# Designing a helical minibinder against a Gp15 family protein

A phenylalanine was the only aromatic residue in this binding site, set among aliphatic, polar and charged side chains on helices and loops. The target was a bacteriophage Gp15 family protein from Dielma fastidiosa, possibly a single domain of it, and the binder was a three-helix protein of 63 residues.

Target sequence: MNILVDQFPSKVKIDGKDYGLNTDFRIGLKIMFAMQDDGLTMQEKMIVMLQLLYKEIPNDLEKAVEYAIAFLNCNEHGKEKAGISVTLFSWEKDAKYIYSAIRQSHGIDLDNEKIHWWKFMYMFLDLNPDCFFNRLVGVRDRKAKGKMDKADKEFYRQNKDIIDLPLKLSPEEKLKIEQFRKLLGKAGDESG

Starting binder: KPPTPEEALKKIREDLKKDDEGFKKALEDFKKLRKELRAEGMSDEEAKALFKALIEVEKAEQK

Backbone model:
């Protein structure tokens, strides 16, 4: 698929039947909020996704989940995430800065628009490098790497409550950290 | 008489479609329902099976 040749998708075909999608970016954001909620099980996240994305939930639930995830990732199979690391921002906490950044970068007022999820995501990936949201992301990245300069430290001191994020880990990342901690505990831990 | 788990999940699915406040309440209600089921002795696997079965029921109701 080439996004310059083809219109953005508004439906999927599953087992010979077309199923309409709710493509407004706000629906995508609600699903992302649920996916980022560490208090939800995977089953609960799937319920939220299916309920919100499909106008009529397909009979084939496995394909419905597969196609929904593909749609939410803009059909970027395999290698994706050319954008900002998910550990450097929060859809919920940074919402007003993302809103402002899109208005500044693209002249689009999201409050007055019904925008296809893919269009929103592509605008988000192409924000003005000098916008406040990107300053937050930049300082968060340099802080995580231990590379804040004097100006970064002053900016952080003045904006600590905005810059600090709760740690957000996927279930897979949590499992990998748990396994790593067990290895370190085994190497350094006393018996008993 | 408290709601059955199925009645609670139906309300949660309805609340998901509301404004931001209703949506956030629905997410918290999922967490609360799961904790209550655990306190009553339902295992994690049993809760996952219940949630999966309710997706199947909703699929049938949309016909």
């Amino acid at each position: 698929m080439n996004i310059l040749v083809d219109q953005f998708p508004s439906k999927v075909k599953i087992d010979g039947k077309d199923y309409g999608l709710n493509t407004d970016f706000r629906i995508g954001l609600k699903i992302m909020f649920a996916m980022q909620d560490d208090g939800l099980t995977m089953q609960e996240k799937m319920i939220v996704m299916l309920q919100l994305l499909y106008k009529e939930i397909p009979n084939d639930l496995e394909k419905a989940v597969e196609y929904a995830i593909a749609f939410l990732n803009c059909n970027e199979h395999g290698k994706e995430k050319a954008g900002i690391s998910v550990t450097l921002f929060s859809w919920e906490k940074d919402a007003k800065y993302i809103y402002s950044a899109i208005r500044q970068s693209h002249g689009i007022d999201l409050d007055n628009e019904k925008i296809h999820w893919w269009k929103f995501m592509y605008m988000f990936l192409d924000l003005n490098p000098d916008c406040f949201f990107n300053r937050l992301v930049g300082v968060r990245d340099r802080k995580a790497k231990g590379k804040m300069d004097k100006a970064d430290k002053e900016f952080y001191r003045q904006n600590k409550d905005i810059i600090d994020l709760p740690l957000k880990l996927s279930p897979e990342e949590k499992l990998k950290i748990e396994q790593f901690r067990k290895l370190l505990g085994k190497a350094g831990d006393e018996s008993g | 008489k408290p709601p059955t788990p199925e009645e609670a999940l139906k309300k949660i699915r309805e609340d998901l479609k509301k404004d931001d406040e209703g949506f956030k309440k629905a997410l918290e209600d999922f967490k609360k329902l799961r904790k209550e089921l655990r306190a009553e002795g339902m295992s994690d696997e049993e809760a996952k099976a219940l949630f999966k079965a309710l997706i199947e029921v909703e699929k049938a109701e949309q016909k």

All structures and outcomes here were computed, with each design judged at its predicted interface, and none was measured. Each round began from the best design so far and was compared with it. Every replacement was made in the binder.

## Round 1: Lys17→Glu + Lys48→Ile

Following Lys17→Glu + Lys48→Ile, predicted binding to the target was reduced. Lys17, in helix 1, had only grazed the target's Lys30 and Gln51, while Lys48, in helix 3, had rested against its Gln43. The variant had no reliable pose, so its contacts were unknown and neither replacement could be singled out. Both were discarded.

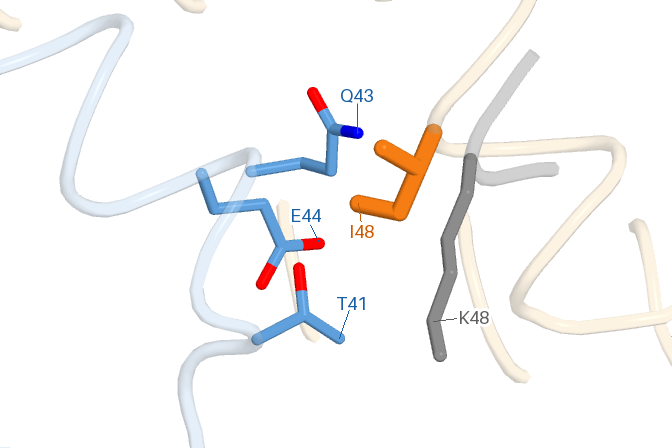
Lys48→Ile overlaid on the earlier pose near target Thr41, Gln43 and Glu44, with the old side chain gray, the new one orange and target residues blue. These views use one predicted model apiece and draw its polar contacts as dashes; only those that persist from model to model count as bonds in the text.

## Round 2: Arg34→Leu

With Arg34→Leu on the binder, predicted affinity fell far below that of the best design so far. From helix 2, Arg34 had formed a salt bridge with the target's Glu44, hydrogen-bonded to its Gly39 backbone and lain against its Thr41. Leucine can make neither polar interaction, which probably explained why no dependable pose emerged. Arginine stayed.

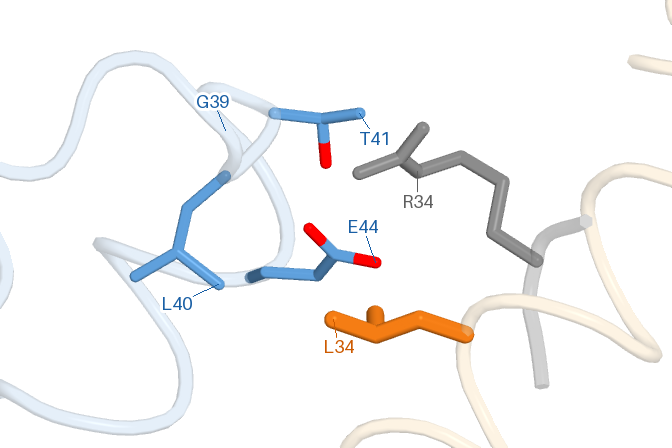
Arg34→Leu overlaid on the earlier pose, with target Gly39, Leu40, Thr41 and Glu44.

## Round 3: Arg34→Leu + Gln62→Met

In the Arg34→Leu + Gln62→Met variant, predicted recognition of the target was much poorer. Gln62, at the end of helix 3, had hydrogen-bonded to the backbone of target Ile57, a role that suits methionine poorly. The pose was again uncertain. Since removing Arg34 alone had caused a large loss, the methionine's own effect remained unclear, and the pair was dropped.

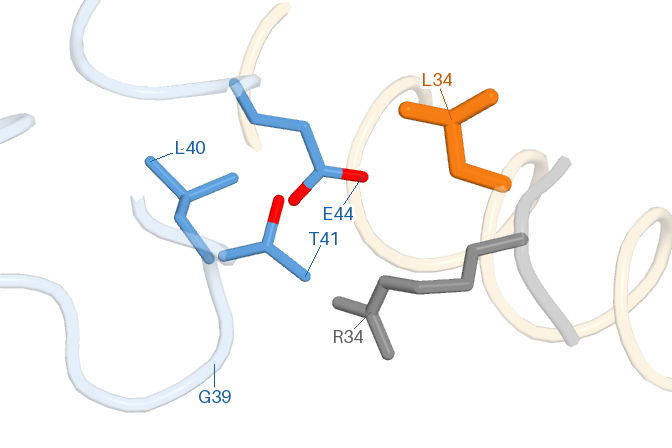
Arg34→Leu beside target Gly39, Leu40, Thr41 and Glu44, superimposed on the earlier pose.

## Round 4: Leu16→Lys + Lys31→Gln

Following Leu16→Lys + Lys31→Gln, modelled binding was sharply reduced. Leu16, in helix 1, had nestled against the target's Val48 and Gln51. Lys31, in helix 2, had paired with its Asp37 and lain along Gly39 and Leu40. Adding a charge at a partly nonpolar contact and removing one from a salt bridge could each have been costly, but no trustworthy pose was obtained. Neither was kept.

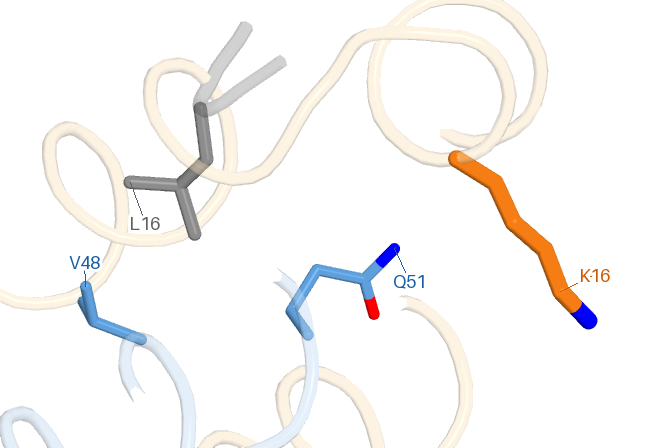
Leu16→Lys overlaid on the earlier pose, with target Val48 and Gln51.

## Round 5: Phe23→Asp + Phe51→Met

With Phe23→Asp + Phe51→Met on the binder, expected affinity dropped steeply. Phe23, in helix 2, had sat against the target's Lys30 and its aromatic Phe33, while Phe51, in helix 3, had covered its Ile47. Aspartate offers little nonpolar surface, whereas methionine is the gentler substitute for a ring. Still, the variant could not be placed reliably and the two effects were not separated. Both phenylalanines stayed.

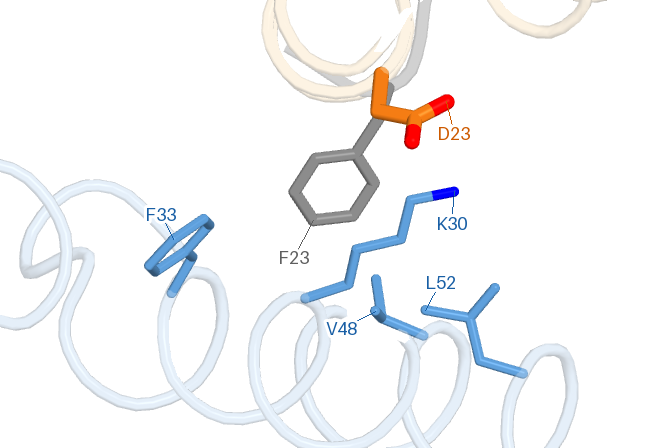
Phe23→Asp overlaid on the earlier pose, with target Lys30, Phe33, Val48 and Leu52.

## Round 6: Lys48→Ile

In the Lys48→Ile variant, computed recognition was poorer. The replacement gave no convincing pose even alone, so it could have accounted for the loss in round 1. Lysine's long, flexible chain may have suited the polar target Gln43 better than a short, branched hydrocarbon did. Lys48 was retained.

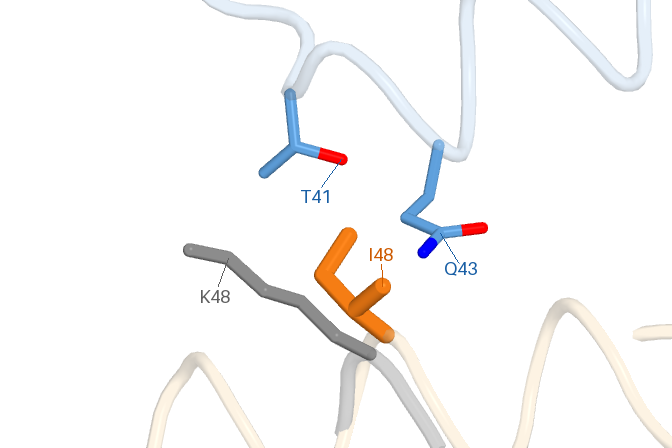
Lys48→Ile superimposed on the earlier pose, with target Thr41 and Gln43.

## Round 7: Leu16→Trp + Glu58→Arg

Following Leu16→Trp + Glu58→Arg, predicted binding was greatly reduced. Both original residues had met the target's Gln51, Leu16 through packing and Glu58, in helix 3, through a hydrogen bond. Two larger side chains might have crowded this spot, although the uncertain pose left that unconfirmed. Both replacements were set aside.

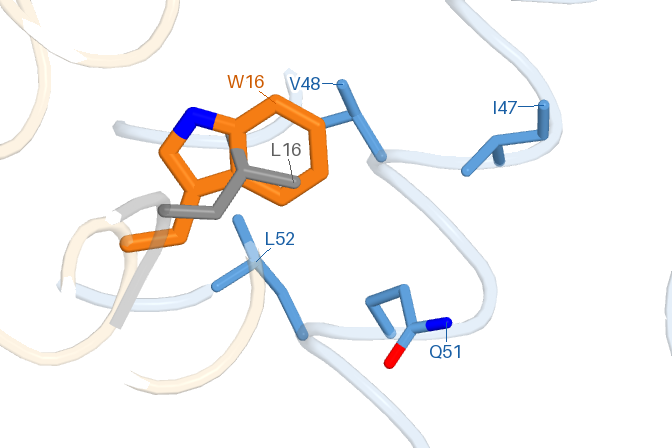
Leu16→Trp with target Ile47, Val48, Gln51 and Leu52.

## Round 8: Leu16→Tyr

With Leu16→Tyr on the binder, modelled affinity decreased greatly, and no reliable pose was found. This round isolated position 16. Together with the lysine and tryptophan variants, it suggested that the space beside target Val48 and Gln51 fitted leucine's shape better than longer or bulkier side chains. Leucine remained.

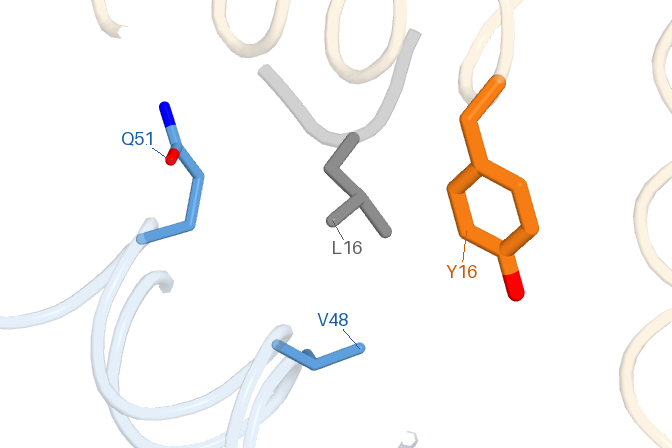
Leu16→Tyr overlaid on the earlier pose, with target Val48 and Gln51.

## Round 9: Lys59→Ile

In the Lys59→Ile variant, predicted recognition was much better. Lys59, in helix 3, had touched the target's Pro58 and Asn59 and hydrogen-bonded to the Asn59 backbone. Isoleucine gave up that bond and the proline contact, kept touching Asn59, and reached the target's Ile57 and Leu61. Binder Lys48 also gained a backbone hydrogen bond with target Gln43. Covering aliphatic surface was apparently worth more here than the lysine's polar contact. This became the best design so far.

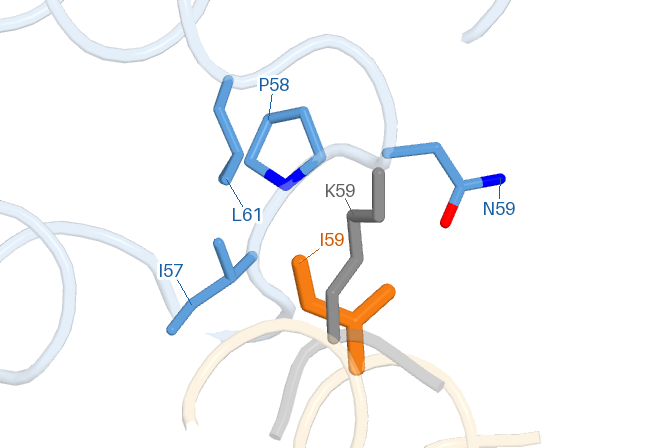
Lys59→Ile with target Ile57, Pro58, Asn59 and Leu61.

## Round 10: Phe30→Leu

Following Phe30→Leu, computed binding was enhanced. Phe30, in helix 2, had contacted the target's Glu44, Ile47 and Val48, whereas leucine kept only Glu44. Elsewhere, however, binder Leu27 reached target Val48, and binder Leu16 gained a backbone hydrogen bond with target Lys30. The smaller residue may have let its neighbours settle more favorably against the target. Leu30 was carried forward with Ile59.

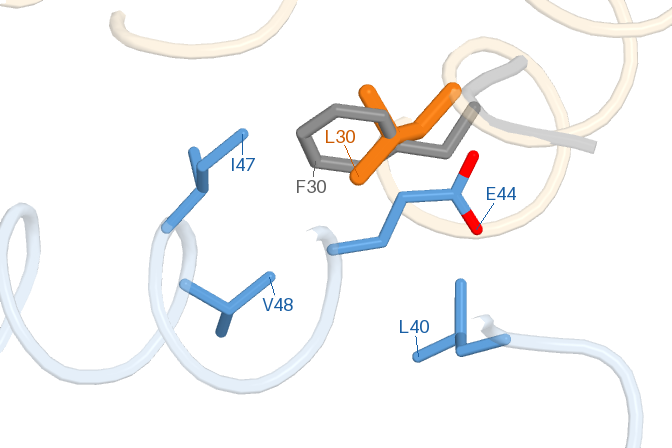
Phe30→Leu with target Leu40, Glu44, Ile47 and Val48.

## Round 11: Lys24→Met

With Lys24→Met on the binder, predicted affinity decreased markedly. Lys24, in helix 2, had formed a salt bridge with the target's Glu92, which the uncharged methionine hardly reached. The Leu16 hydrogen bond and Leu27 contact gained in round 10 also vanished. The charge pair may therefore have helped position the surrounding interface, and lysine was kept.

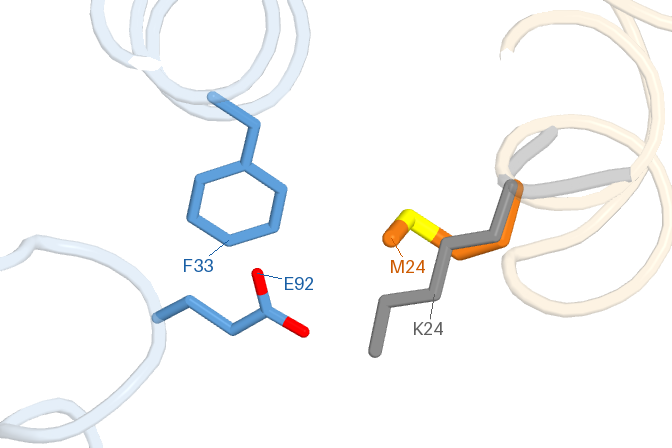
Lys24→Met with target Phe33 and Glu92, the old binder overlaid on the new pose.

## Round 12: Leu30→Phe + Lys48→Ile

In the Leu30→Phe + Lys48→Ile variant, expected recognition was far poorer. It restored the ring beside target Glu44 and removed the lysine that had packed and bonded with target Gln43. No dependable pose resulted. The loss could not be apportioned, but it agreed with the separate comparisons in rounds 6 and 10. Neither replacement was adopted.

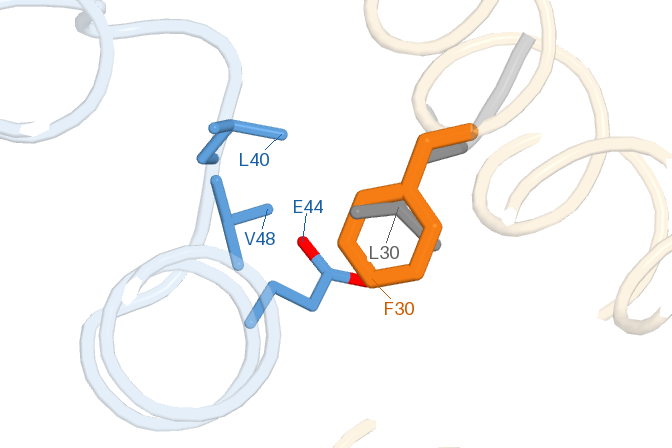
Leu30→Phe with target Leu40, Glu44 and Val48.

## Round 13: Arg13→Gln

Following Arg13→Gln, modelled binding was reduced. Arg13, in helix 1, had leaned on the target's Gln51, and glutamine did the same. The contacts did not explain the difference, though arginine's length or charge may have mattered. Arg13 stayed.

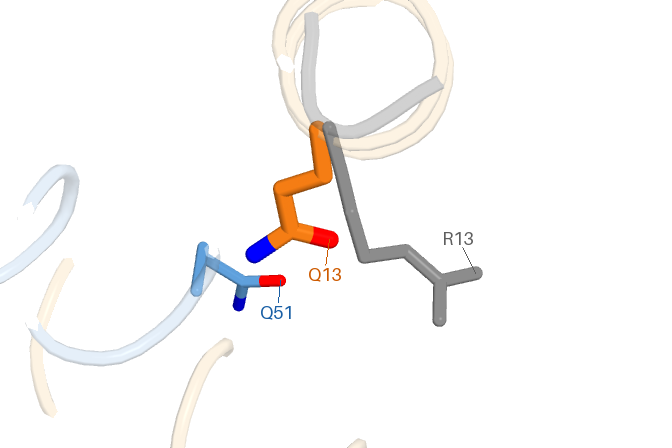
Arg13→Gln with target Gln51.

## Round 14: Leu27→Tyr

With Leu27→Tyr on the binder, computed affinity fell substantially. Leu27, in helix 2, had fitted against the target's Ala34 and Val48. Tyrosine kept Ala34, left Val48, and met Leu40 and Asp37, hydrogen-bonding to the latter.

The surroundings shifted too. Binder Lys17 gained contact with target Gln51, and binder Asp20 formed a salt bridge with target Lys30, but the backbone hydrogen bonds linking binder Leu16 and Lys18 to that lysine were lost. Binder Phe23 exchanged target Phe33 for Leu52. The ring seemed to disrupt more than its new contacts repaid, and it was rejected.

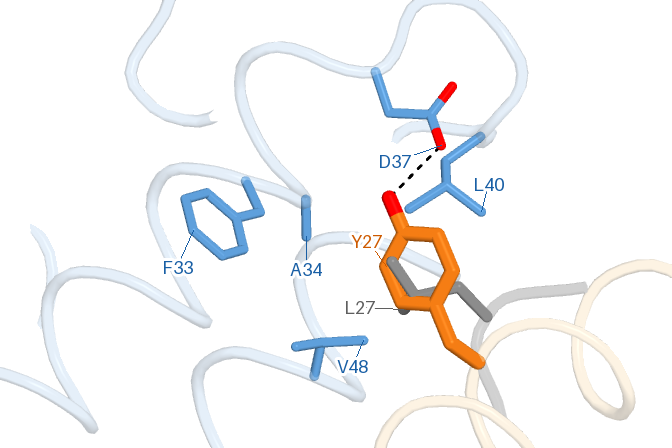
Leu27→Tyr with target Phe33, Ala34, Asp37, Leu40 and Val48.

## Round 15: Leu16→Ile + Leu30→Phe

In the Leu16→Ile + Leu30→Phe variant, predicted recognition was much poorer. Ile16 kept target Val48 and gained Leu52, but lost Gln51 and the backbone hydrogen bond with Lys30. Phe30 spread over the target's Leu40, Glu44 and Ile47. Binder Phe23 took over target Val48 from Leu27, and binder Gln62 left target Glu56.

An unfavorable approach between binder Glu28 and target Asp37 disappeared, evidently without compensating. Round 10 had already favored leucine at position 30, so the isoleucine's share was uncertain. Both leucines stayed.

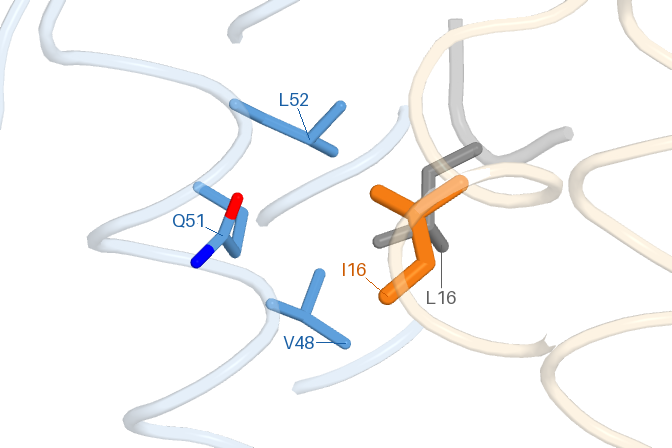
Leu16→Ile with target Val48, Gln51 and Leu52.

## Round 16: Glu58→Ile + Gln62→Glu

Following Glu58→Ile + Gln62→Glu, expected binding was strongly reduced. Ile58 could not reproduce the hydrogen bond to target Gln51 and scarcely met it. Gln62 had rested on the target's Glu56 and bonded to its Ile57 backbone, while Glu62 only brushed these residues and Lys55. Glutamate lacks the amide's donor hydrogens and may have been repelled by Glu56.

Binder Ile59 also lost target Asn59, and binder Lys63 approached the like-charged target Lys17. The end of helix 3 appeared to loosen, with either replacement possibly responsible. Both were dropped.

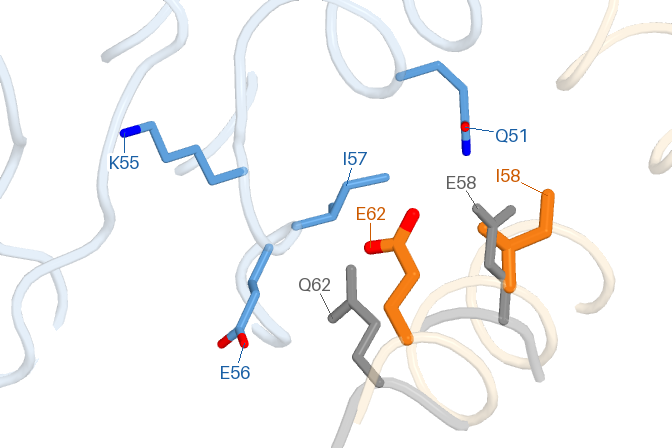
Gln62→Glu and Glu58→Ile with target Gln51, Lys55, Glu56 and Ile57.

## Round 17: Leu9→Phe + Glu45→Asp

With Leu9→Phe + Glu45→Asp on the binder, predicted affinity increased. Leu9, in helix 1, had made no lasting contact with the target, but the larger phenylalanine reached its Ile47. Position 45, in helix 3, made no persistent contact with either acid. The added nonpolar packing was a plausible explanation, although neither replacement was tested alone. Both were carried forward.

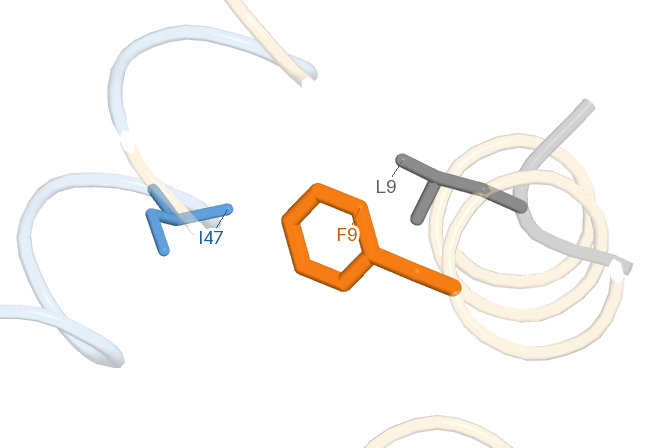
Leu9→Phe with target Ile47.

## Round 18: Leu27→Glu

In the Leu27→Glu variant, modelled recognition was far poorer. Glutamate gave up leucine's contacts with the target's Ala34 and Val48 and brought a negative charge near its Asp37. Binder Glu28 no longer crowded that aspartate, but the backbone hydrogen bond between binder Leu16 and target Lys30 was lost. As with tyrosine, the result suggested that this position needed a compact nonpolar group able to reach Val48. Leu27 was retained.

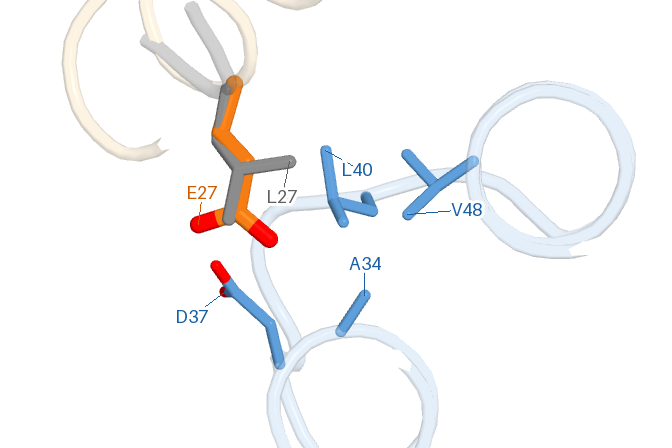
Leu27→Glu with target Ala34, Asp37, Leu40 and Val48.

## The resulting design

The best design overall came from round 17 and carried Leu9→Phe + Phe30→Leu + Glu45→Asp + Lys59→Ile. Its predicted binding was far better than that of the starting binder, and its interface was modelled with confidence.

Final binder: KPPTPEEAFKKIREDLKKDDEGFKKALEDLKKLRKELRAEGMSDDEAKALFKALIEVEIAEQK

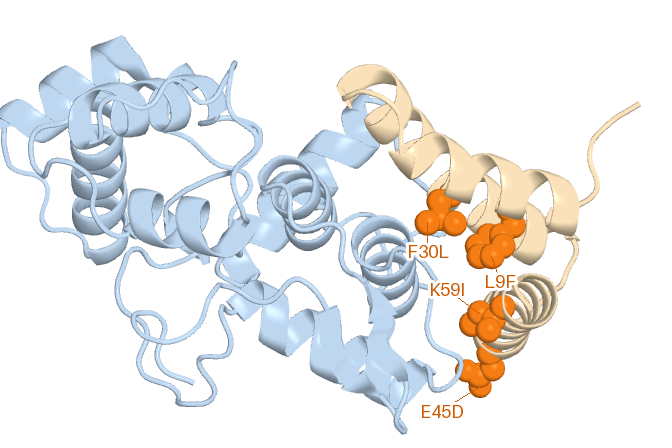
The whole final complex, with the target pale blue, the binder pale orange and side chains that differ from the start as orange spheres.

## What the predictions favored at this site

The predictions favored nonpolar side chains of well-matched size. On the binder, these were leucine at 16 and 27 around target Val48, leucine rather than phenylalanine at 30, and isoleucine at 59 beside target Ile57. Binder Phe23 covered target Phe33, and binder Phe9 and Phe51 met target Ile47, although these three rings were only tested in paired replacements.

Around that packing, the predictions favored positive charges facing the target's acids: binder Arg34 with Glu44, Lys24 with Glu92 and, on weaker evidence, Lys31 with Asp37. Binder Arg13 and Lys48 were preferred beside the target's Gln51 and Gln43, and paired replacements supported keeping binder Glu58 and Gln62. The final model also preserved backbone hydrogen bonds linking binder Leu16 and Lys18 to target Lys30.

The changes to avoid, according to the predictions, were bulky rings at binder positions 16, 27 and 30, an acid at 27 near target Asp37, and nonpolar substitutes for binder Lys24, Arg34 or Lys48. A new contact was favored only when the rest of the interface could accommodate it.